# Swapping side chains on a minibinder for a YdhG-like protein

A loop tyrosine, surrounded by side chains from two binder helices, marks this site on a YdhG-like domain-containing protein from Portibacter. The binder is a 91-residue miniprotein. All structures and outcomes here come from computation, with nothing measured at the bench.

Target sequence: MAMKKYNSVEDYFADQTGIHLEILNKIKDLILEEAPRAKSAISYGMPSYTLGKVIAGMYSYKNHVSFYPFEGTLVEKYQDQLEGYKCLKGTIQLDIKKEFPEEIIRQIVKDKLKMINA

Starting binder: QQQQQQQEEEAEEDIEEIKMLLKNKKAAKKARKKYKKNGKYKSTEFTELTQLIKDFRDIIKSLISTATKKAPSSSDLAALAELLLLLLALA

Backbone model:
Amino acid sequence: MAMKKYNSVEDYFADQTGIHLEILNKIKDLILEEAPRAKSAISYGMPSYTLGKVIAGMYSYKNHVSFYPFEGTLVEKYQDQLEGYKCLKGTIQLDIKKEFPEEIIRQIVKDKLKMINA
Amino acid sequence: QQQQQQQEEEAEEDIEEIKMLLKNKKAAKKARKKYKKNGKYKSTEFTELTQLIKDFRDIIKSLISTATKKAPSSSDLAALAELLLLLLALA
């Protein structure tokens, strides 16, 4: 059960291809648009973007990319607008066969930033 | 059938995600131990790691619950057994 360890988010992204990388880049771009000073980090093995605290993590699996805002109330707030995506506590599984739900993910990021700054 | 096979594949992928998150949680616990051993110069870090560990645990529990519902209906006893072992590892 050895998993590849990455020293940076950039190294993690460099190992990704195709639609998985496209989804990861869309998440990154949304975060940096909303928080231009956010920094990338490998947070305990999890590729993440932070602004003092973790805004969100992400990780690619075979058929989805998981988005982890680490706040179950945010996923619950928007789950009715995420019909067709699997929503779990603190996690949205972004199916690679479905369109990226850009506006909803952006709203979650905005809400998370409000919580971090509160 | 096709729905059953799709549910089995989803359950196995969730098992992979659970294993990843368990490793993330373990690394966070190890890091928190460092702050406890080093006199906790920044108690903020200890508190933030405690919350992150809880966040990982909550995600893992949610995934296990969802994966358990999919695997038992597929009669895949190996997946169910692995989910039970992962539940034990979470405790």

That tyrosine is target Y44. The binder's first helix also crosses target strands bearing Y61 and Y68, while its second runs past target F70 and the loop from K86 to T91. Every swap is in the binder, and each variant is compared with the current lead, initially the starting design.

## 1. K23L

Q: Binder K23, on the first helix, rests against target M3. What does K23L do?

A: Predicted affinity barely moves, so the swap is dropped. Leucine touches the same methionine, probably replacing what lysine's hydrocarbon stem already supplies.

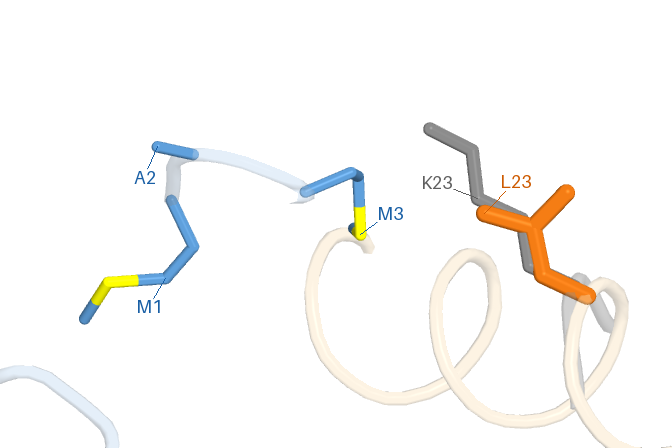
K23L beside target M1, A2 and M3, with the old side chain gray, the new one orange and target residues blue. Only one of the repeated predictions is pictured each time, with dashes for its possible hydrogen bonds; the discussion ignores those that don't recur across predictions.

## 2. K19E

Q: Binder K19 has no steady partner on the target. Does reversing its charge with K19E matter?

A: Predicted affinity stays about level, and the lead stands. The glutamate only grazes target M1, suggesting a peripheral position.

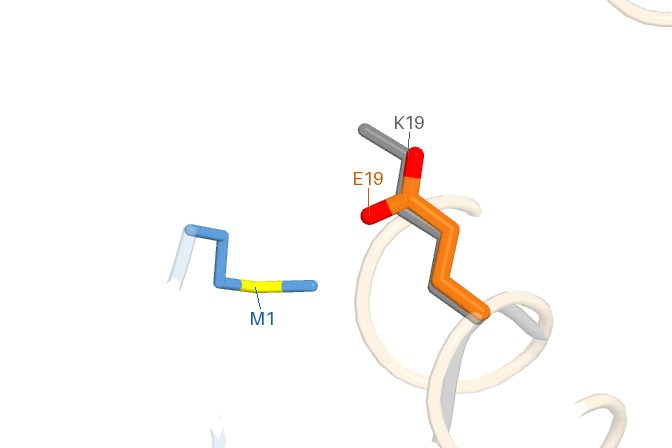
K19E with target M1.

## 3. E16V + N24V

Q: Binder E16 brushes target Y61, while binder N24 touches target M46 and hydrogen-bonds to the Y44 backbone. What comes of E16V + N24V?

A: There is little change in predicted affinity, and neither swap is kept. V16 lies against target Y61, and V24 against Y44 and M46. Added nonpolar contact may offset the lost hydrogen bond.

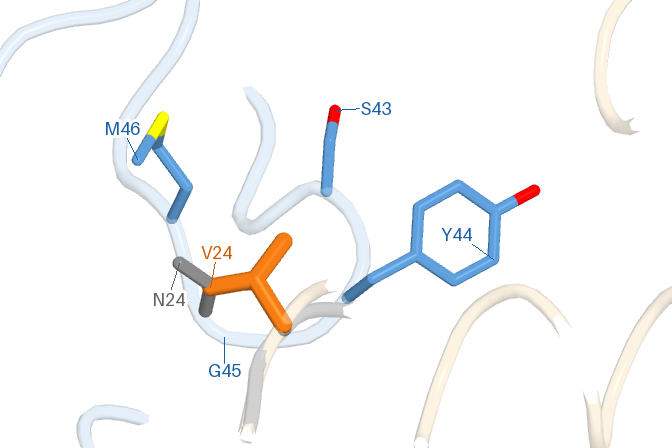
N24V with target S43, Y44, G45 and M46.

## 4. D55Y

Q: Binder D55, on the second helix, sits against target F70. How does D55Y fare?

A: Predicted affinity increases, and this variant becomes the current lead. Tyrosine contacts target F70, E71, G72 and G90, hydrogen-bonding to the backbones of F70 and G90. A ring with a polar tip seems to suit this mix of nonpolar surface and exposed backbone. Binder E48 also gains a salt bridge to target K53.

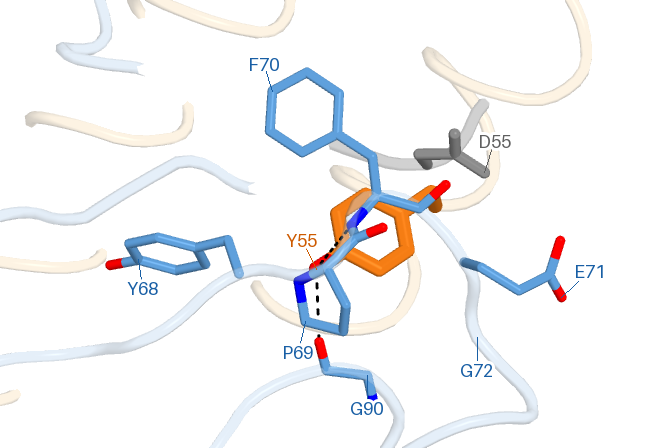
D55Y with target Y68, P69, F70, E71, G72 and G90.

## 5. E13A + K19E

Q: Binder E13 lies along target Y61 to H64, hydrogen-bonding to H64 and the backbones of K62 and N63. Binder K19 skims target M3. What follows from E13A + K19E?

A: Predicted affinity is essentially unchanged, and the lead stays. Alanine retains only contact with target K62, and E19 grazes target M1. A new salt bridge from binder E12 to target K62 may compensate for the missing hydrogen bonds.

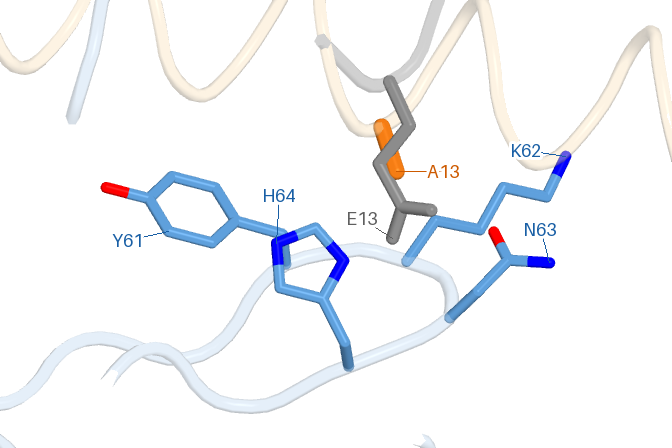
E13A with target Y61, K62, N63 and H64.

## 6. T44E + T66Y

Q: On the second helix, binder T44 makes no lasting target contact, and binder T66 barely reaches target K86 and L88. What about T44E + T66Y?

A: The pair increases predicted affinity, and both swaps join D55Y in the current lead. Y66 settles against target K86 and L88, while E44 still has no partner. Binder E10 gains a salt bridge to target K86, and binder S62 regains a hydrogen bond to the target's K89 backbone. The ring plausibly covers nonpolar surface that threonine hardly reaches, though neither swap is tested alone.

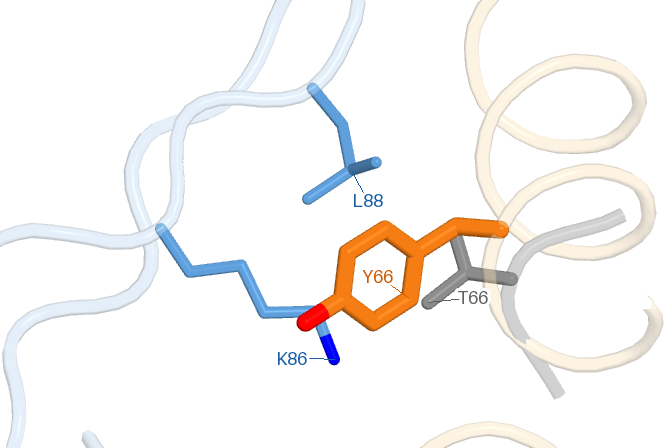
T66Y with target K86 and L88.

## 7. Y55M

Q: Binder Y55 touches target F70, E71 and G90, with hydrogen bonds to the backbone there. What happens with Y55M?

A: Predicted affinity decreases, so tyrosine stays. Methionine touches only target F70 and makes neither hydrogen bond. Nonpolar bulk alone apparently cannot replace the ring and its hydroxyl.

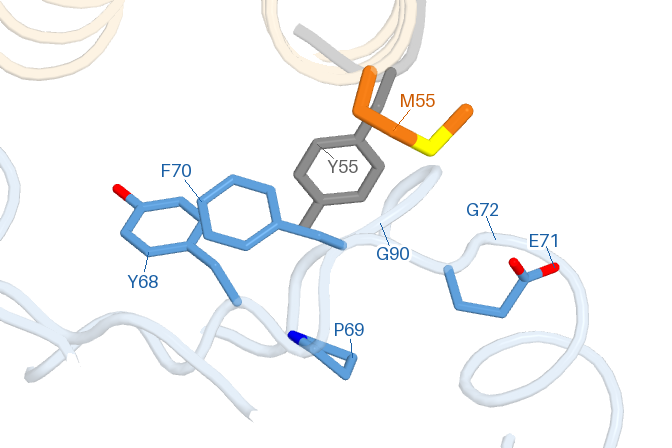
Y55M with target Y68, P69, F70, E71, G72 and G90.

## 8. E48G + Y66Q

Q: Binder E48 forms a salt bridge with target K53, and binder Y66 covers target K86 and L88. Where does E48G + Y66Q leave the design?

A: It is set aside, because predicted affinity decreases. G48 loses its target contact, and Q66 trades the ring's packing for a hydrogen bond to target Q93. Either loss could matter, as could glycine's tendency to loosen a helix.

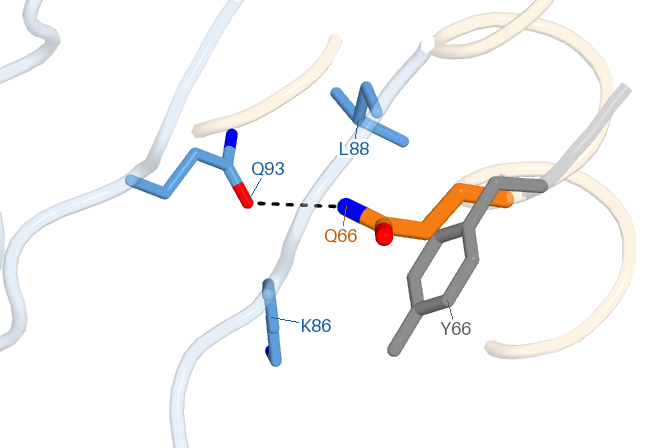
Y66Q with target K86, L88 and Q93.

## 9. A27M

Q: Binder A27, on the first helix, leans on target Y44. What does the longer side chain of A27M bring?

A: Predicted affinity holds roughly steady, and alanine remains. Methionine reaches target G45 as well as Y44, but the extra contact seems to be worth little.

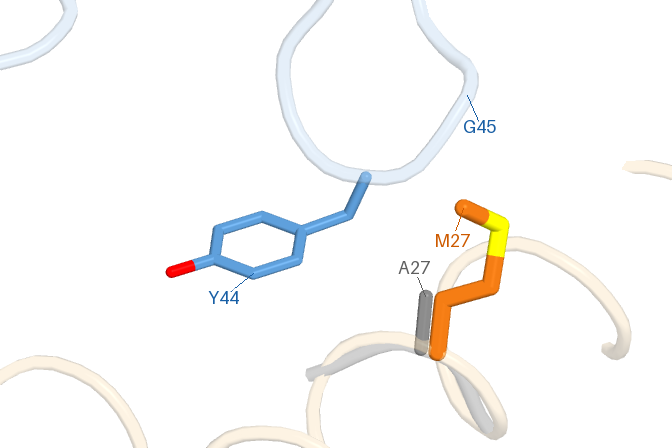
A27M with target Y44 and G45.

## 10. E17F + E48H

Q: Binder E17 touches target Y61 and hydrogen-bonds to H64, S66, Y68 and Q93, while binder E48 pairs with target K53. What is the effect of E17F + E48H?

A: Predicted affinity decreases sharply, and the variant is discarded. No reliable binding arrangement emerges, so its contacts are unknown. Phenylalanine cannot supply glutamate's hydrogen bonds, a likely cause, although the swap at 48 may contribute.

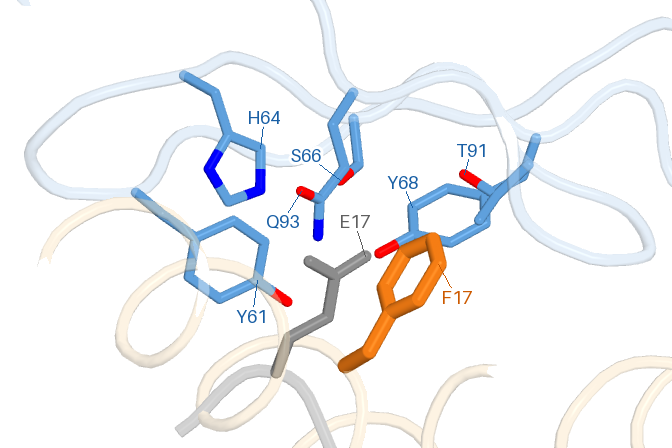
E17F, laid onto the lead's pose, with target Y61, H64, S66, Y68, T91 and Q93.

## 11. E13D + L21F

Q: Binder E13 hydrogen-bonds to the target's K62 to H64 turn, and binder L21 sits on target Y68. How does E13D + L21F compare?

A: Predicted affinity decreases, leaving the lead in place. D13 keeps the backbone hydrogen bonds but loses the one to target H64. F21 touches target M46 and Y68, while binder A31 and L49 lose target Y44. Since alanine is tolerated at 13, the larger residue at 21 is the likelier cause.

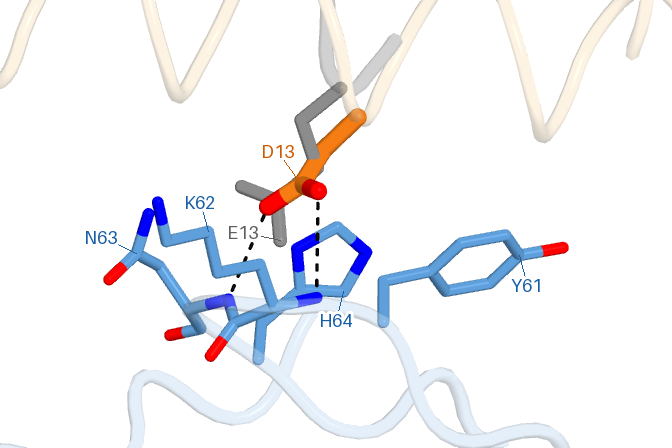
E13D with target Y61, K62, N63 and H64.

## 12. E10D + E13M

Q: Binder E10 makes a salt bridge to target K86, and binder E13 engages the target's K62 to H64 turn. What results from E10D + E13M?

A: A large decrease in predicted affinity rules out the pair, and the complex cannot be modelled with confidence. Aspartate may fall short of the lysine, and methionine may fit the polar turn poorly, but these effects cannot be separated.

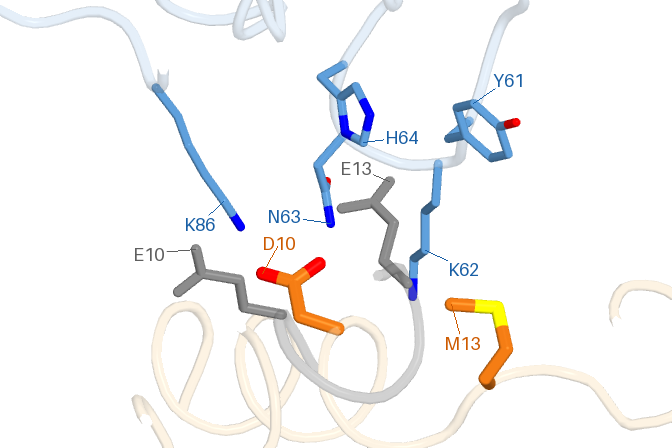
E13M and E10D, laid onto the lead's pose, with target Y61, K62, N63, H64 and K86.

## 13. D58E

Q: Binder D58, on the second helix, lies against target K89. Does lengthening it with D58E make a difference?

A: Predicted affinity is much the same, and aspartate is retained. Glutamate touches the same lysine without forming a salt bridge, so either acid seems adequate.

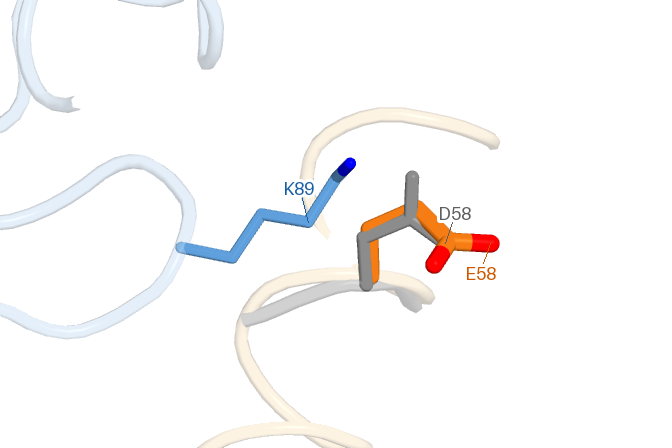
D58E with target K89.

## 14. E10G + S62R

Q: Binder E10 pairs with target K86, while binder S62 touches target K89 and hydrogen-bonds to its backbone. What does E10G + S62R do?

A: Predicted affinity decreases, and neither swap survives. G10 has no steady contact, and R62 lies on target L88 instead of K89. Both polar links are gone, and arginine's positive charge may be unwelcome on this lysine-bearing loop.

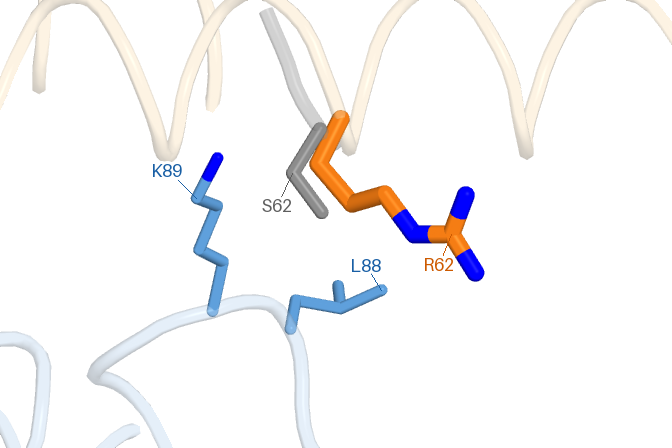
S62R with target L88 and K89.

## 15. F56S + S62V

Q: Binder F56 rests on target F70, and binder S62 holds the target's K89 backbone. How does F56S + S62V turn out?

A: Predicted affinity decreases steeply, so the lead stands. S56 no longer reaches the target, and V62 touches target L88 without a hydrogen bond. Removing the large ring may also weaken packing between the binder's helices, though the blame could be shared.

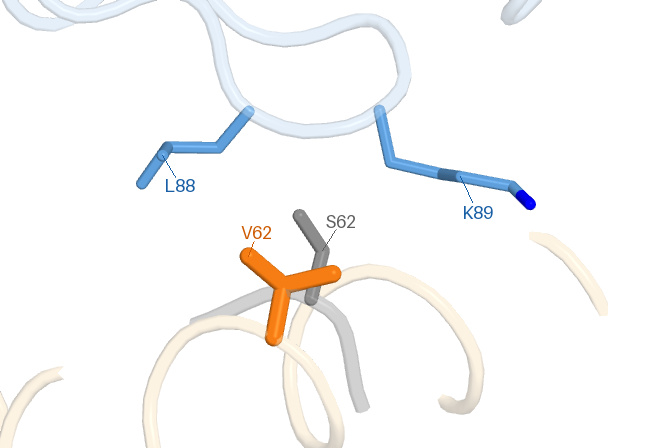
S62V with target L88 and K89.

## 16. L21M

Q: Binder L21 sits against target Y68. What happens when L21M is the only swap?

A: The swap decreases predicted affinity and is rejected. Methionine still touches target Y68, but binder A31 and L49 lose target Y44, just as in the L21F variant. Leucine's compact shape probably helps seat both helices around that tyrosine.

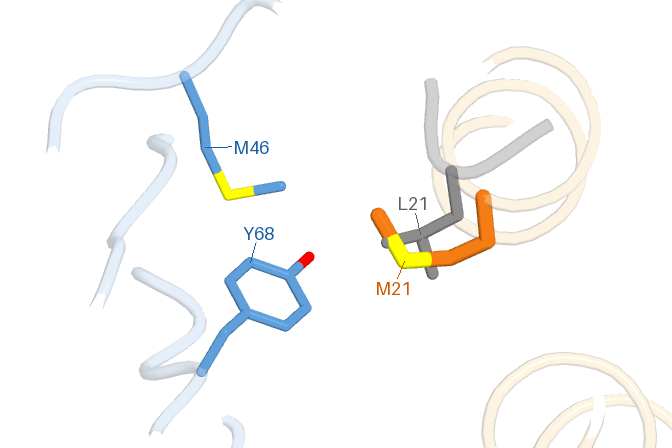
L21M with target M46 and Y68.

## 17. E17D + L49I

Q: Binder E17 hydrogen-bonds to target H64, S66, Y68 and Q93, and binder L49 touches target Y44. What comes of E17D + L49I?

A: Conservative as both swaps are, predicted affinity decreases and the lead stays. D17 keeps those hydrogen bonds and adds one to target Y61, while I49 barely reaches target Y44. Poorer packing at 49 or strain from the shorter acid could be responsible.

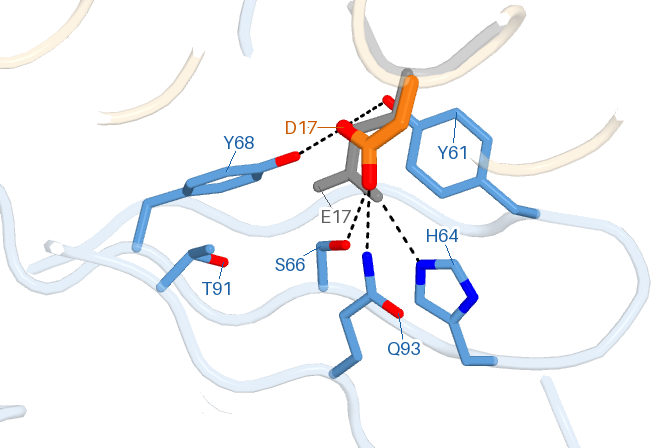
E17D with target Y61, H64, S66, Y68, T91 and Q93.

## 18. E16M + A27L

Q: Binder E16 touches target Y61, and binder A27 touches target Y44. What is the outcome of E16M + A27L?

A: Predicted affinity decreases greatly, with no trustworthy placement of the binder, and the pair is dropped. Earlier variants tolerate V16 and M27, so the known contacts do not explain this result.

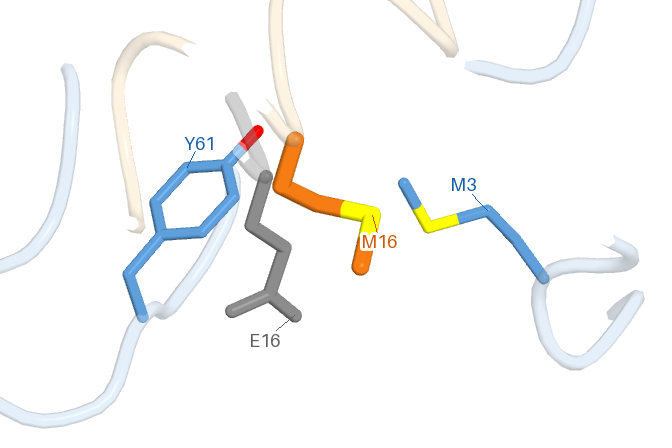
E16M, laid onto the lead's pose, with target M3 and Y61.

## 19. E10N

Q: Binder E10 forms a salt bridge with target K86. How does E10N behave on its own?

A: Predicted affinity decreases, and glutamate stays. Asparagine loses the bridge and only skims target N63. Together with the aspartate and glycine variants, this suggests that both charge and reach matter here.

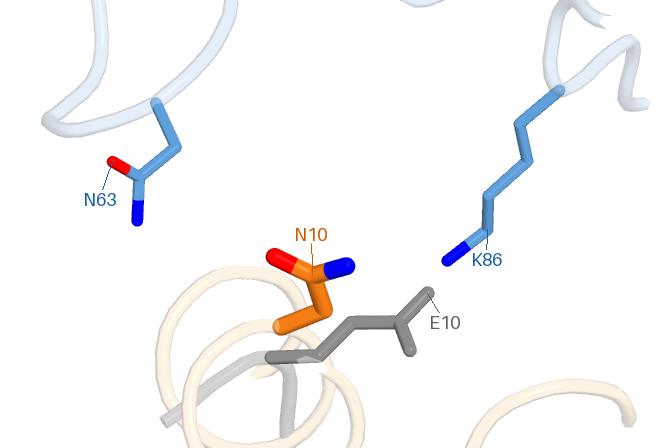
E10N with target N63 and K86.

## What this target wants

The best design overall is variant 6, which carries T44E + D55Y + T66Y and has a higher predicted affinity than the start.

Final binder: QQQQQQQEEEAEEDIEEIKMLLKNKKAAKKARKKYKKNGKYKSEEFTELTQLIKYFRDIIKSLISYATKKAPSSSDLAALAELLLLLLALA

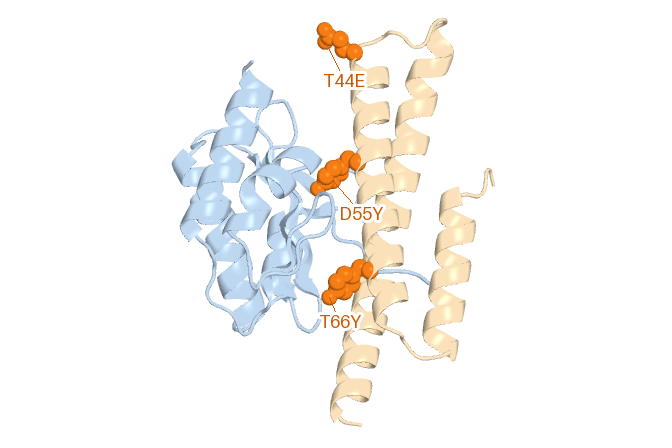
The final complex, with the target pale blue, the binder pale orange and side chains that differ from the start as orange spheres.

On the binder's first helix, the predictions favor glutamate at 10 to reach target K86, and leucine at 21 against target Y68. They also support keeping glutamate at 17 among target H64, S66, Y68 and Q93, though it is only changed in paired swaps.

On the second helix, the clearest preference is tyrosine at 55, which combines packing with backbone hydrogen bonds at target F70 and G90. Paired swaps point less firmly to tyrosine at 66 over target K86 and L88, phenylalanine at 56 on target F70, leucine at 49 on target Y44, glutamate at 48 near target K53, and serine at 62 beside target K89.

The single swaps tried at binder positions 19, 23, 27 and 58 make little difference. The predictions argue against removing the acids at 10 and 17, stripping the rings from 55, 56 and 66, or replacing leucine at 21 with a longer side chain.